Student: The target is a head decoration protein from Desulfovibrionaceae, and the binder is a nanobody.

Target sequence: MPLEHKIYDAPELLGELLLFEINPAYSRESVTLKTPATSLPMGTLIVENADGTFQAWTPTDTDVAGILLRDVPASPSNTDAPALRRGALVSTFMLKWPADTAEEKKKAALAALETIGIIAR

Starting nanobody: EVQLVESGGGLVQAGGSLRLSCAASGFTVGDNIMGWYRQAPGKQRVVVASILTDKYIYYPDSVKGRFTISRDNAKNTVYLQMNSLKPEDTAVYYCAKINYGPGGNTYHWGQGTQVTVSS

Backbone model:
Amino acid sequence: MPLEHKIYDAPELLGELLLFEINPAYSRESVTLKTPATSLPMGTLIVENADGTFQAWTPTDTDVAGILLRDVPASPSNTDAPALRRGALVSTFMLKWPADTAEEKKKAALAALETIGIIAR
Amino acid sequence: EVQLVESGGGLVQAGGSLRLSCAASGFTVGDNIMGWYRQAPGKQRVVVASILTDKYIYYPDSVKGRFTISRDNAKNTVYLQMNSLKPEDTAVYYCAKINYGPGGNTYHWGQGTQVTVSS
């Protein structure tokens, strides 16, 4: 895997995404991403598959199950990652959307997040 | 100036009920994340209820089904209805306004109200 050029300060970047959490033990879970075909940045919305794995949200999805809390490289294998699942406020600015996502689809995804207790502002 | 004043605490027998009130001034309770916390002697202050939005309310398992947080925006007041009280619910109860931003979370606390549950 080629060396990534960018340098993270992961606590600072996460602190820009997460504005408030009730309790990290409540709000976060380790999720299994099903063989992520592309790299997924922190702030990517995710959906739960029928088999209990997760994948990146797309504009055709009507539901949202959470938000990734770290960058996840593409992998031919399932990958565990921390995800925000409930009970938090996030920065709308820090969310990552698929290219050319229509504004109405973003609005619907944000509304779906609110139903699981994740509020974007 | 933000102020939070709790009331409604007291002595109650196990199985009884109390309703706590938190009168707020200097901000609108309906526009803010509000919570109830409790602190037993020698213990950390812990959340027992939070309103993130009118659609999302959190309770820890220890009080779920027994406690209900609510707010009355016209009175700028937050309530905690506590039912089926147990001796382990004995604590000072605090109303909180959660502040959040780039520097992290801070809290505005009330003075607290004592709840004592006798067996």
């Amino acid at each position: 895997m080629p060396l990534e050029h960018k340098i993270y300060d992961a606590p600072e970047l996460l602190g820009e995404l997460l504005l408030f959490e009730i309790n990290p033990a409540y709000s976060r879970e380790s999720v299994t991403l099903k063989t992520p075909a592309t790299s997924l940045p922190m702030g990517t919305l995710i959906v739960e598959n029928a088999d209990g794995t997760f994948q990146a949200w797309t504009p055709t999805d009507t539901d949202v199950a959470g938000i990734l809390l770290r960058d996840v490289p593409a992998s031919p294998s399932n990958t565990d990652a921390p995800a925000l699942r409930r009970g938090a406020l996030v920065s709308t600015f820090m969310l990552k959307w698929p290219a050319d996502t229509a504004e109405e689809k973003k609005k619907a995804a944000l509304a779906a997040l609110e139903t699981i207790g994740i509020i974007a502002r | 100036e933000v102020q939070l004043v709790e009331s409604g605490g007291g002595l109650v027998q196990a199985g009884g009920s109390l309703r706590l009130s938190c009168a707020a001034s200097g901000f609108t309770v309906g526009d803010n994340i509000m919570g109830w916390y409790r602190q037993a002697p020698g213990k950390q202050r812990v959340v027992v209820a939070s309103i993130l939005t009118d659609k999302y309310i959190y309770y820890p398992d220890s009080v779920k089904g027994r406690f209900t947080i609510s707010r009355d925006n016209a009175k700028n007041t937050v309530y905690l209805q506590m039912n089926s009280l147990k001796p382990e619910d004995t604590a000072v109860y605090y109303c909180a306004k959660i502040n959040y931003g780039p520097g992290g979370n801070t809290y505005h606390w009330g003075q607290g109200t004592q709840v004592t549950v006798s067996s």

What does the site look like?

Tutor: The target presents Leu19, Phe20, Ala88, Leu89, Ile119 and Arg121 on strands; Ile22, Asn23, Arg86, Gly87 and Gly117 on loops; and Tyr26, Glu114, Thr115 and Ile116 on helices. All structures and binding outcomes here come from computation, not measurement.

The nanobody meets this site with Ile33 in CDR1, Leu52, Thr53, Tyr56 and Tyr58 in CDR2, and Ile98, Tyr100 and Asn105 in CDR3. Each design mutates the baseline, meaning the best nanobody so far.

Student: What happens with p.Ile33Tyr/p.Tyr107Val?

Tutor: It is predicted to bind far worse than the starting nanobody. In the baseline, binder Ile33 rests against target Phe20 and Leu89, while binder Tyr107 only grazes that phenylalanine. The mutant has no reliable placement, so its contacts are unknown. A tyrosine at 33 may crowd the interface, but the mutations aren't separated here.

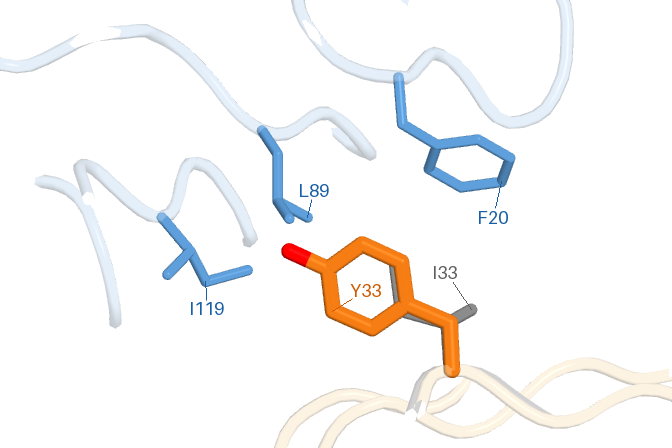
Mutation p.Ile33Tyr is overlaid on the baseline pose, with the old side chain gray, the new one orange, and target Phe20, Leu89 and Ile119 blue. Here and below, any dashes link polar atoms that lie close in one sampled model; the text goes by what most predictions agree on, which may be fewer bonds.

Student: And p.Tyr56Ile/p.Tyr100Trp?

Tutor: The calculation strongly disfavors it. Binder Tyr56 hydrogen-bonds to target Tyr26 and lies against Gly87, Ile116 and Gly117, while binder Tyr100 covers target Leu19 and Leu89. Isoleucine cannot make that bond, and tryptophan needs more room. Either could matter, and no trustworthy complex emerges to show which.

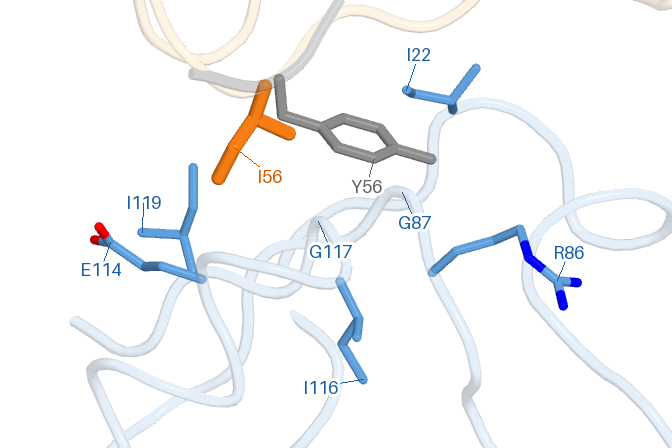
Mutation p.Tyr56Ile is shown near target Arg86, Gly87, Ile116 and Gly117.

Student: What about p.Asn105Ser?

Tutor: This design is predicted to bind better and becomes the baseline. Both the old asparagine and the new serine lean on target Phe20, so the contacts don't explain the gain. Perhaps the smaller polar side chain fits more easily.

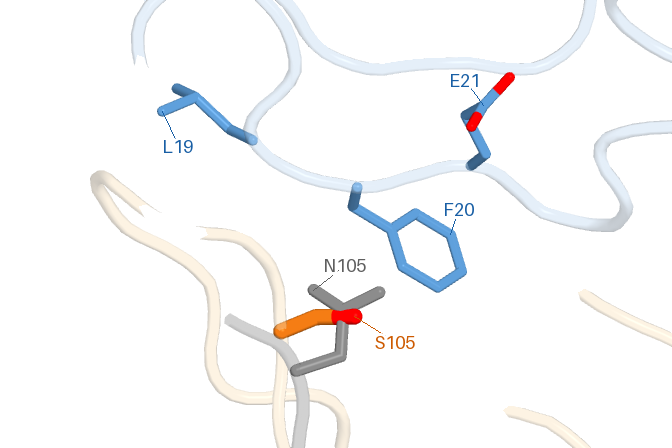
Mutation p.Asn105Ser appears beside target Leu19, Phe20 and Glu21.

Student: With Ser105 in the binder, how does p.Ile33Val/p.Leu52Tyr fare?

Tutor: It is predicted to bind much worse. Binder Leu52 nestles among target Phe20, Ile22, Gly87, Ala88 and Leu89, and binder Ile33 shares Phe20 and Leu89. The mutant cannot be placed with confidence. Valine might leave a gap, or tyrosine might push a hydroxyl into nonpolar surroundings.

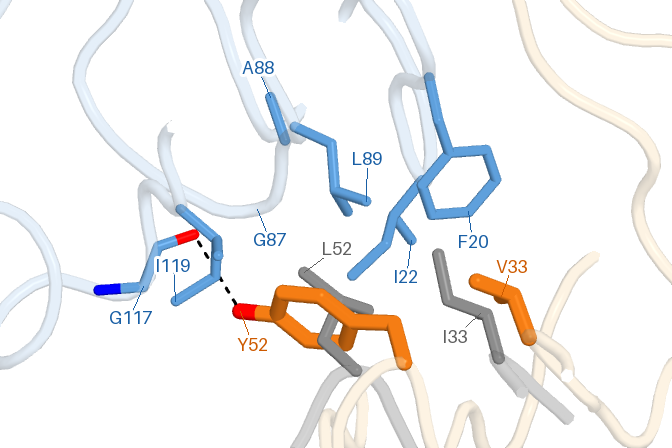
Mutations p.Ile33Val/p.Leu52Tyr are drawn with target Phe20, Ile22, Ala88 and Leu89.

Student: What does p.Leu52Ile/p.Tyr56Phe do?

Tutor: It is heavily disfavored by the calculation. Binder Ile52 keeps target Ile22 and Gly87 but trades Phe20, Ala88 and Leu89 for Gly117 and Ile119. Binder Phe56 touches target Tyr26 without the former hydrogen bond, and exchanges Gly87 for Arg86. New contacts from binder Ile33 to target Ile119 and binder Tyr107 to target Phe20 apparently don't compensate.

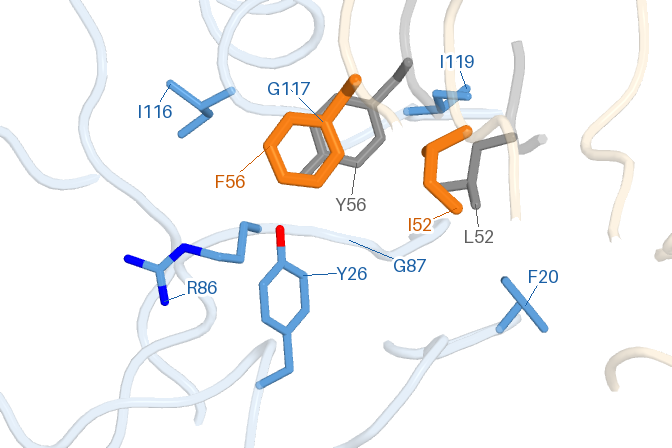
Target Phe20, Tyr26, Arg86, Gly87 and Ile119 are shown around p.Leu52Ile/p.Tyr56Phe.

Student: And p.Leu52Phe/p.Tyr56Trp?

Tutor: The calculation favors it, and both mutations join the baseline. Binder Phe52 holds target Ile22, Gly87 and Ala88, reaching Gly117 and Ile119 in place of Phe20 and Leu89. Binder Trp56 gives up the hydrogen bond to target Tyr26 but spreads across Ile22, Tyr26, Arg86, Gly87, Ile116 and Gly117.

Elsewhere, binder Ile33 reaches target Ile119, binder Tyr58 hydrogen-bonds to target Asn23, and the backbones of binder Ser105 and target Leu19 form a hydrogen bond. Glycines leave the target's backbone exposed, which plausibly suits broad, flat rings, though this design cannot divide the credit.

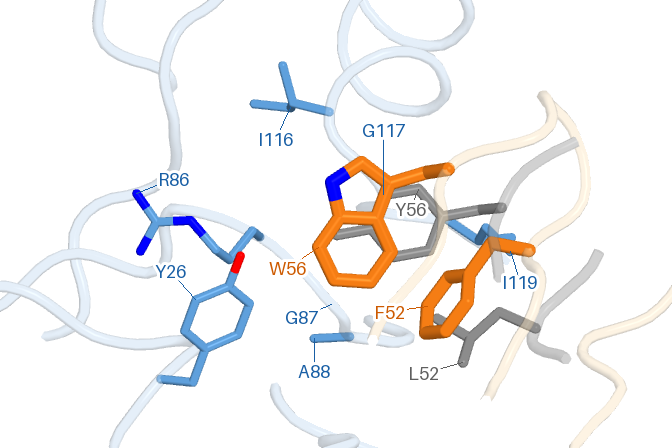
Mutations p.Leu52Phe/p.Tyr56Trp appear with target Tyr26, Gly87, Ala88, Gly117 and Ile119.

Student: How about p.Asp54Glu/p.Gly104Ser?

Tutor: It is predicted to bind about the same, so the baseline stays. Binder Asp54 touches target Glu114, whereas its replacement finds no lasting partner. Binder position 104 only brushes target Leu19 either way, and binder Val47 gains contact with target Ile22. Both mutated positions seem peripheral.

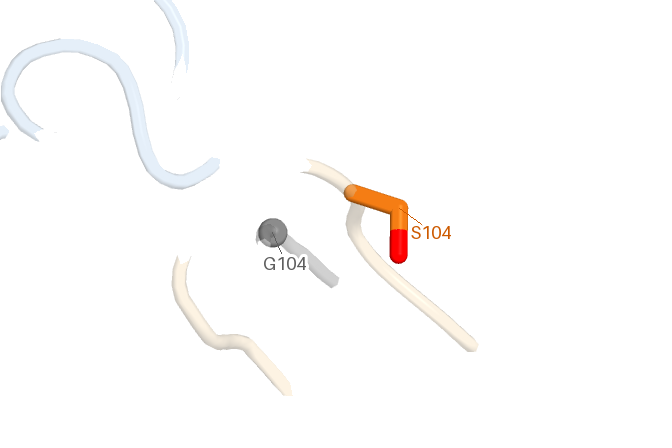
Mutation p.Gly104Ser is shown with the old binder overlaid on the new pose and no target residue near enough to draw.

Student: What comes of p.Trp56Asn?

Tutor: Predicted binding is far worse, with no dependable pose. Asparagine is probably too small to replace a ring system that spans target Tyr26, Gly87, Ile116 and their neighbors.

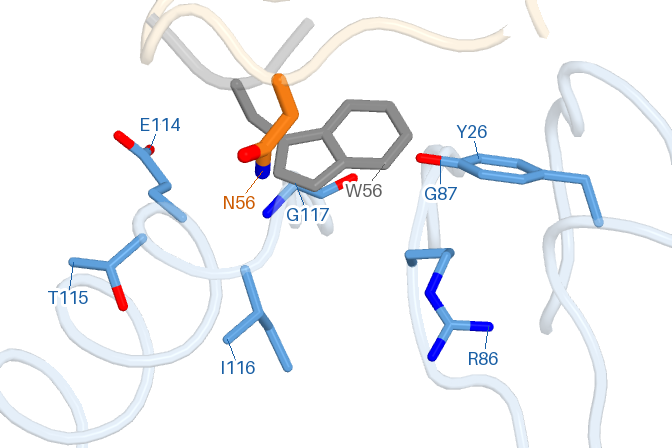
Mutation p.Trp56Asn is drawn near target Tyr26, Arg86, Gly87 and Ile116.

Student: And p.Ser105Leu?

Tutor: It is strongly disfavored by the calculation. Binder Ser105 sits against target Phe20 and hydrogen-bonds to the backbone of target Leu19. Leucine has no hydroxyl, and its branched shape may disturb that close approach, but the mutant's placement is too uncertain to tell.

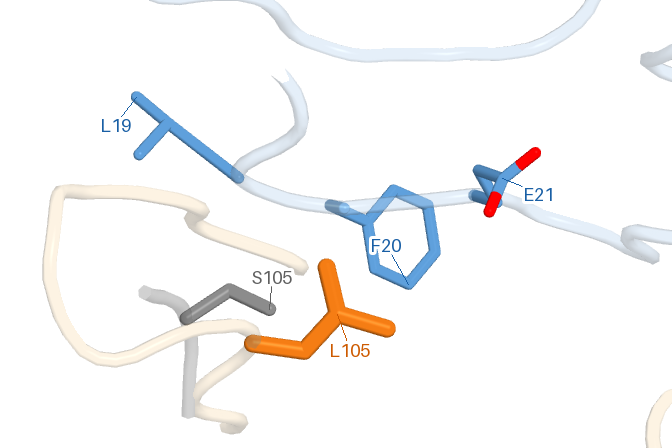
Mutation p.Ser105Leu is overlaid on the baseline pose beside target Leu19, Phe20 and Glu21.

Student: What about p.Trp56Glu?

Tutor: That design is predicted to bind far worse and settles into no convincing complex. Although target Arg86 is nearby, glutamate removes the broad ring and brings a charge toward target Ile22 and Ile116. A possible salt bridge seems a poor substitute for that packing.

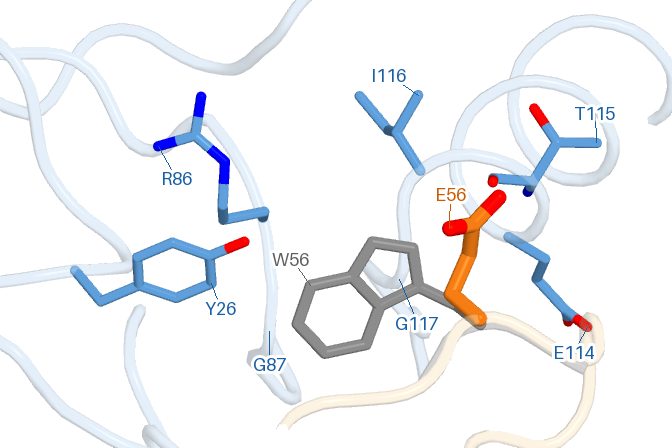
Mutation p.Trp56Glu is overlaid on the baseline pose near target Tyr26, Arg86, Glu114 and Ile116.

Student: How does p.Asp54Glu/p.Tyr107Val turn out?

Tutor: It is predicted to bind better, and both mutations are carried forward. Binder position 54 loses its contact with target Glu114, and position 107 its faint touch on target Phe20. Neither new side chain engages the target steadily. Binder Val47 meets target Ile22, but it also does so in the neutral p.Asp54Glu/p.Gly104Ser design, so the contacts leave this gain unexplained.

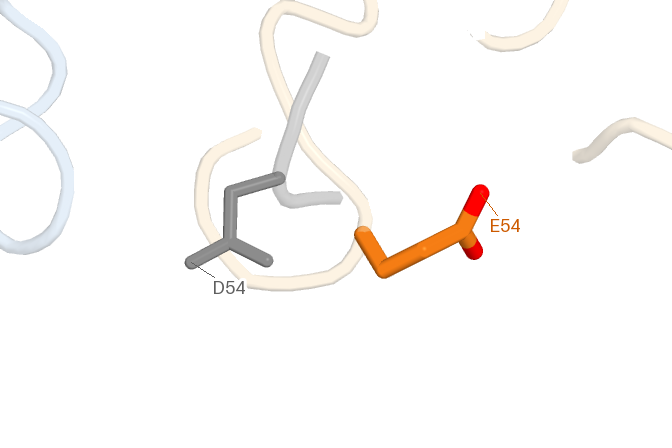
Mutation p.Asp54Glu is shown with the old binder overlaid on the new pose and no target residue within drawing range.

Student: From this baseline, what does p.Phe52Leu do?

Tutor: The calculation disfavors it by a wide margin. Binder Phe52 now contacts target Phe20, Ile22, Gly87, Ala88 and Ile119, and leucine loses Phe20 and Ala88. This single mutation suggests that the ring fills the hydrophobic hollow more completely.

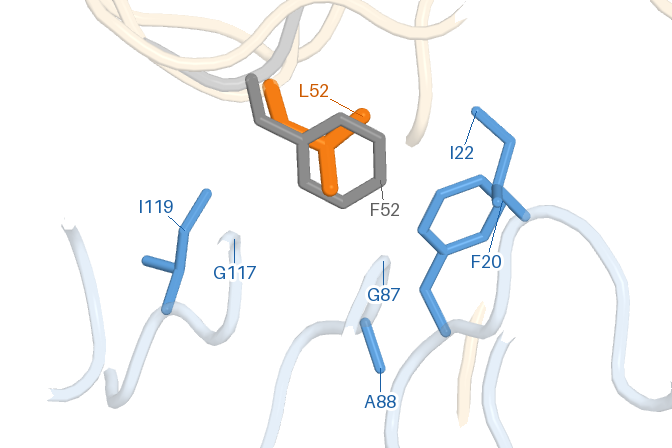
Target Phe20, Ile22, Gly87, Ala88 and Ile119 are drawn around p.Phe52Leu.

Student: And p.Phe52His/p.Trp56Pro?

Tutor: It is predicted to bind much worse, with no credible placement. Histidine brings polarity into the hollow that binder Phe52 fills. Proline can reproduce neither the packing of binder Trp56 nor the hydrogen bond it now makes to the backbone of target Ile116, and it may also distort CDR2.

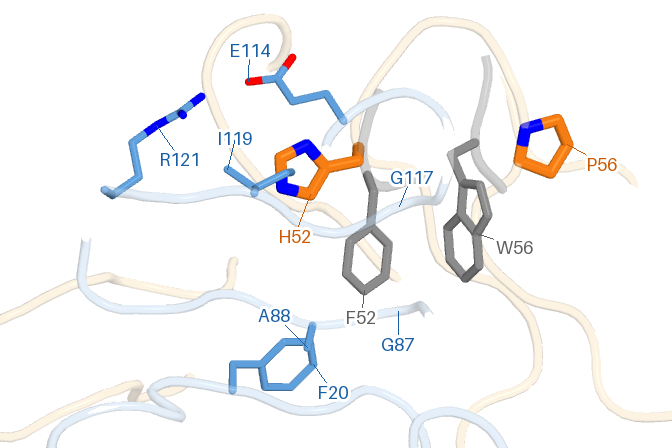
Mutations p.Phe52His/p.Trp56Pro are overlaid on the baseline pose with target Phe20, Gly87, Ala88 and Ile119.

Student: What happens with p.Trp56Asn/p.Ser105Val?

Tutor: The calculation strongly disfavors the pair. Binder Asn56 still hydrogen-bonds to the backbone of target Ile116, but its packing shrinks to Gly117. Binder Val105 touches target Leu19 and Phe20 without serine's hydrogen bonds, and binder Thr53 loses target Ile119. Keeping the bond at 56 is apparently not enough.

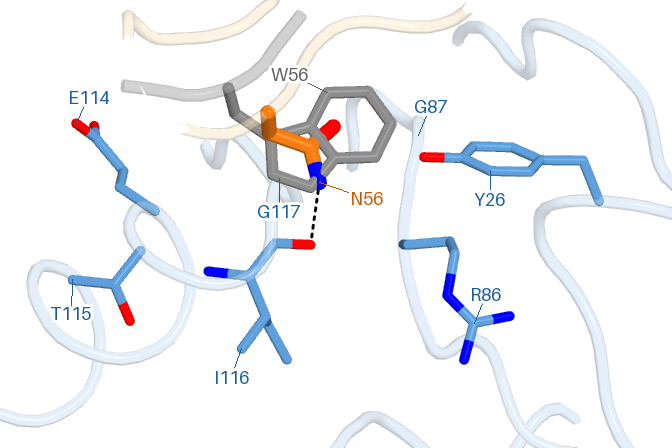
Mutation p.Trp56Asn appears with target Tyr26, Gly87, Ile116 and Gly117.

Student: How about p.Tyr58Val?

Tutor: It is predicted to bind far worse. Binder Tyr58 lies against target Ile22 and Tyr26 and hydrogen-bonds to Asn23. Valine lacks the hydroxyl and probably the reach, though there is no reliable mutant pose to inspect.

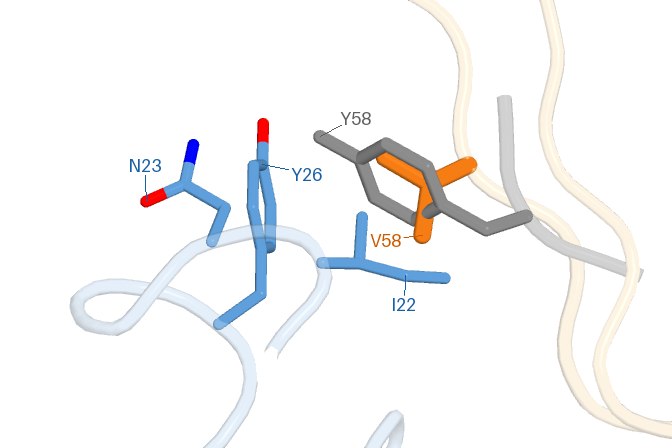
Mutation p.Tyr58Val is shown beside target Ile22, Asn23 and Tyr26.

Student: And p.Trp56Tyr?

Tutor: This one is predicted to bind worse, though less severely than with asparagine or glutamate. Tyrosine hydrogen-bonds to target Tyr26 and still lies against Tyr26, Ile116 and Gly117, but loses Arg86, Gly87 and the bond to the Ile116 backbone. The smaller ring seems to do only part of tryptophan's job.

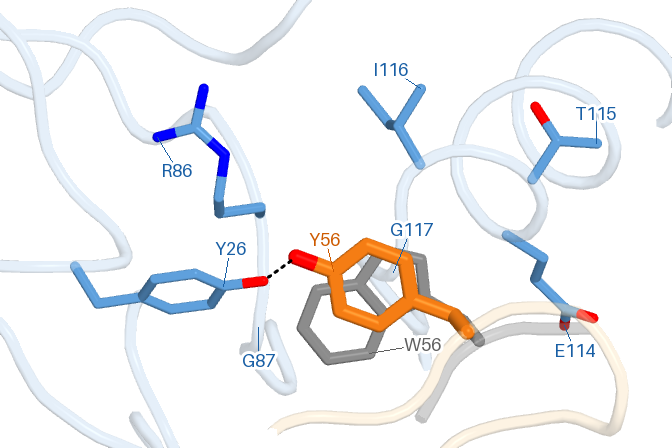
Target Tyr26, Arg86, Gly87, Ile116 and Gly117 are drawn with p.Trp56Tyr.

Student: What does p.Ile98Phe/p.Ser105Tyr give?

Tutor: It is disfavored by the calculation. Binder position 98 touches target Phe20 either way. Binder Tyr105 rests on target Leu19 and Phe20 but lacks serine's hydrogen bonds. Binder Ile33 also loses target Phe20, and binder Thr53 loses target Ile119, so the added rings may nudge the nanobody out of position.

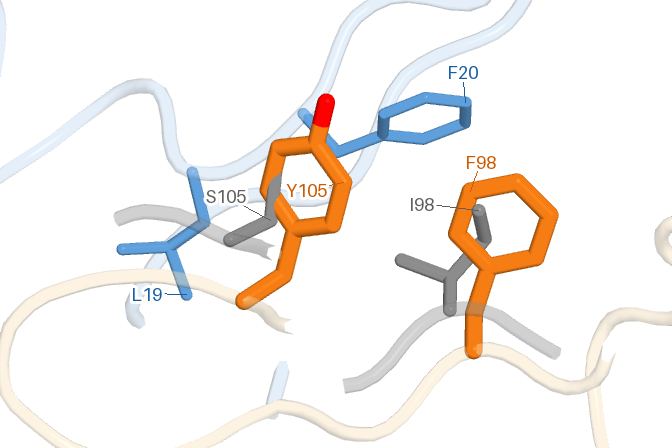
Mutations p.Ile98Phe/p.Ser105Tyr appear beside target Leu19 and Phe20.

Student: What about p.Trp56Phe/p.Ile98Tyr?

Tutor: Predicted binding is much worse. Binder Phe56 keeps tryptophan's packing partners but not the hydrogen bond to target Ile116, and binder Tyr98 still meets target Phe20. Further away, binder Ser50 parts from target Ile22, binder Tyr58 loses its bond to target Asn23, and binder Ser105 loses its backbone pairing with target Leu19. Either mutation could be behind this wider loosening.

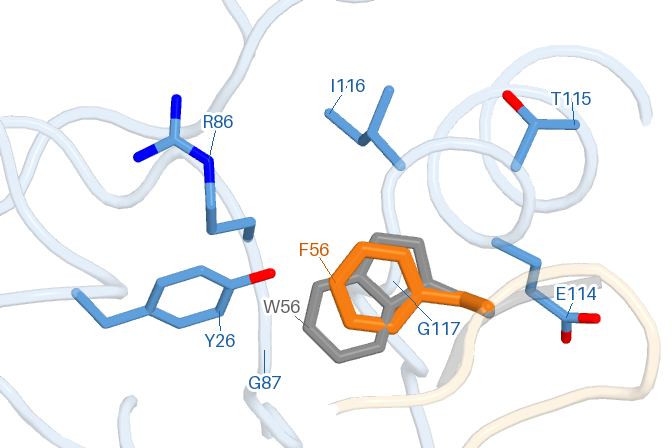
Mutation p.Trp56Phe is shown with target Tyr26, Arg86, Gly87 and Ile116.

Student: And p.Ile33Leu/p.Ser105Met?

Tutor: The calculation heavily disfavors it and gives no secure pose. Binder Ile33 fits against target Phe20, Leu89 and Ile119, where leucine's different branching may fit poorly. Methionine may instead, or also, disrupt the hydrogen bonding between binder position 105 and target Leu19.

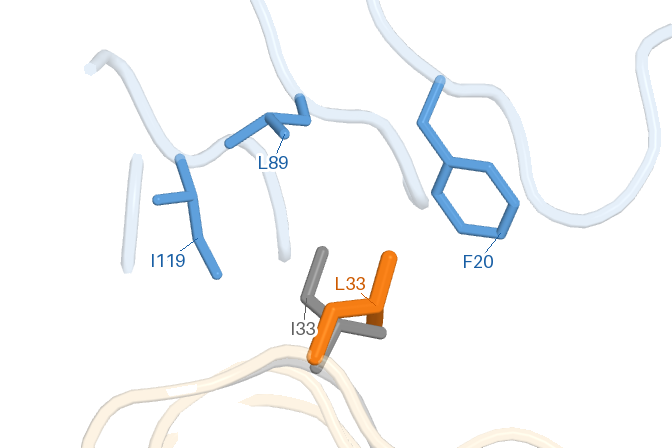
Mutation p.Ile33Leu is overlaid on the baseline pose near target Phe20, Leu89 and Ile119.

Student: Which design comes out best overall?

Tutor: The one carrying p.Leu52Phe/p.Asp54Glu/p.Tyr56Trp/p.Asn105Ser/p.Tyr107Val. It is predicted to bind far better than the starting nanobody, and its interface is modelled with confidence.

Final nanobody: EVQLVESGGGLVQAGGSLRLSCAASGFTVGDNIMGWYRQAPGKQRVVVASIFTEKWIYYPDSVKGRFTISRDNAKNTVYLQMNSLKPEDTAVYYCAKINYGPGGSTVHWGQGTQVTVSS

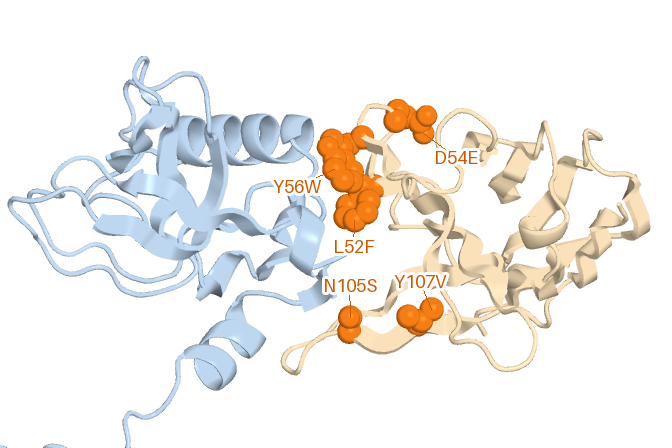
The whole final complex is shown with the target pale blue, the binder pale orange, and side chains that differ from the start as orange spheres.

Student: So what does this target want from a binder?

Tutor: The predictions favor an aromatic CDR2. Binder Phe52 fills the hollow formed by target Phe20, Ile22, Gly87, Ala88 and Ile119. Binder Trp56 covers the surface around target Gly87 and Gly117 while hydrogen-bonding to the Ile116 backbone. Binder Tyr58 combines packing against target Ile22 and Tyr26 with a bond to Asn23.

In CDR3, they favor a small, polar serine at 105, close to the backbone of target Leu19. Binder Ile33, Ile98 and Tyr100 cover the hydrophobic strand surface around target Phe20 and Leu89, though they are only mutated in pairs with other positions, so their individual needs are less certain. Binder Glu54 and Val107 are favored together without a clear contact role.

The calculation argues against shrinking the rings at binder positions 52, 56 and 58, putting a negative charge at 56, or placing a hydrophobic side chain such as leucine at 105.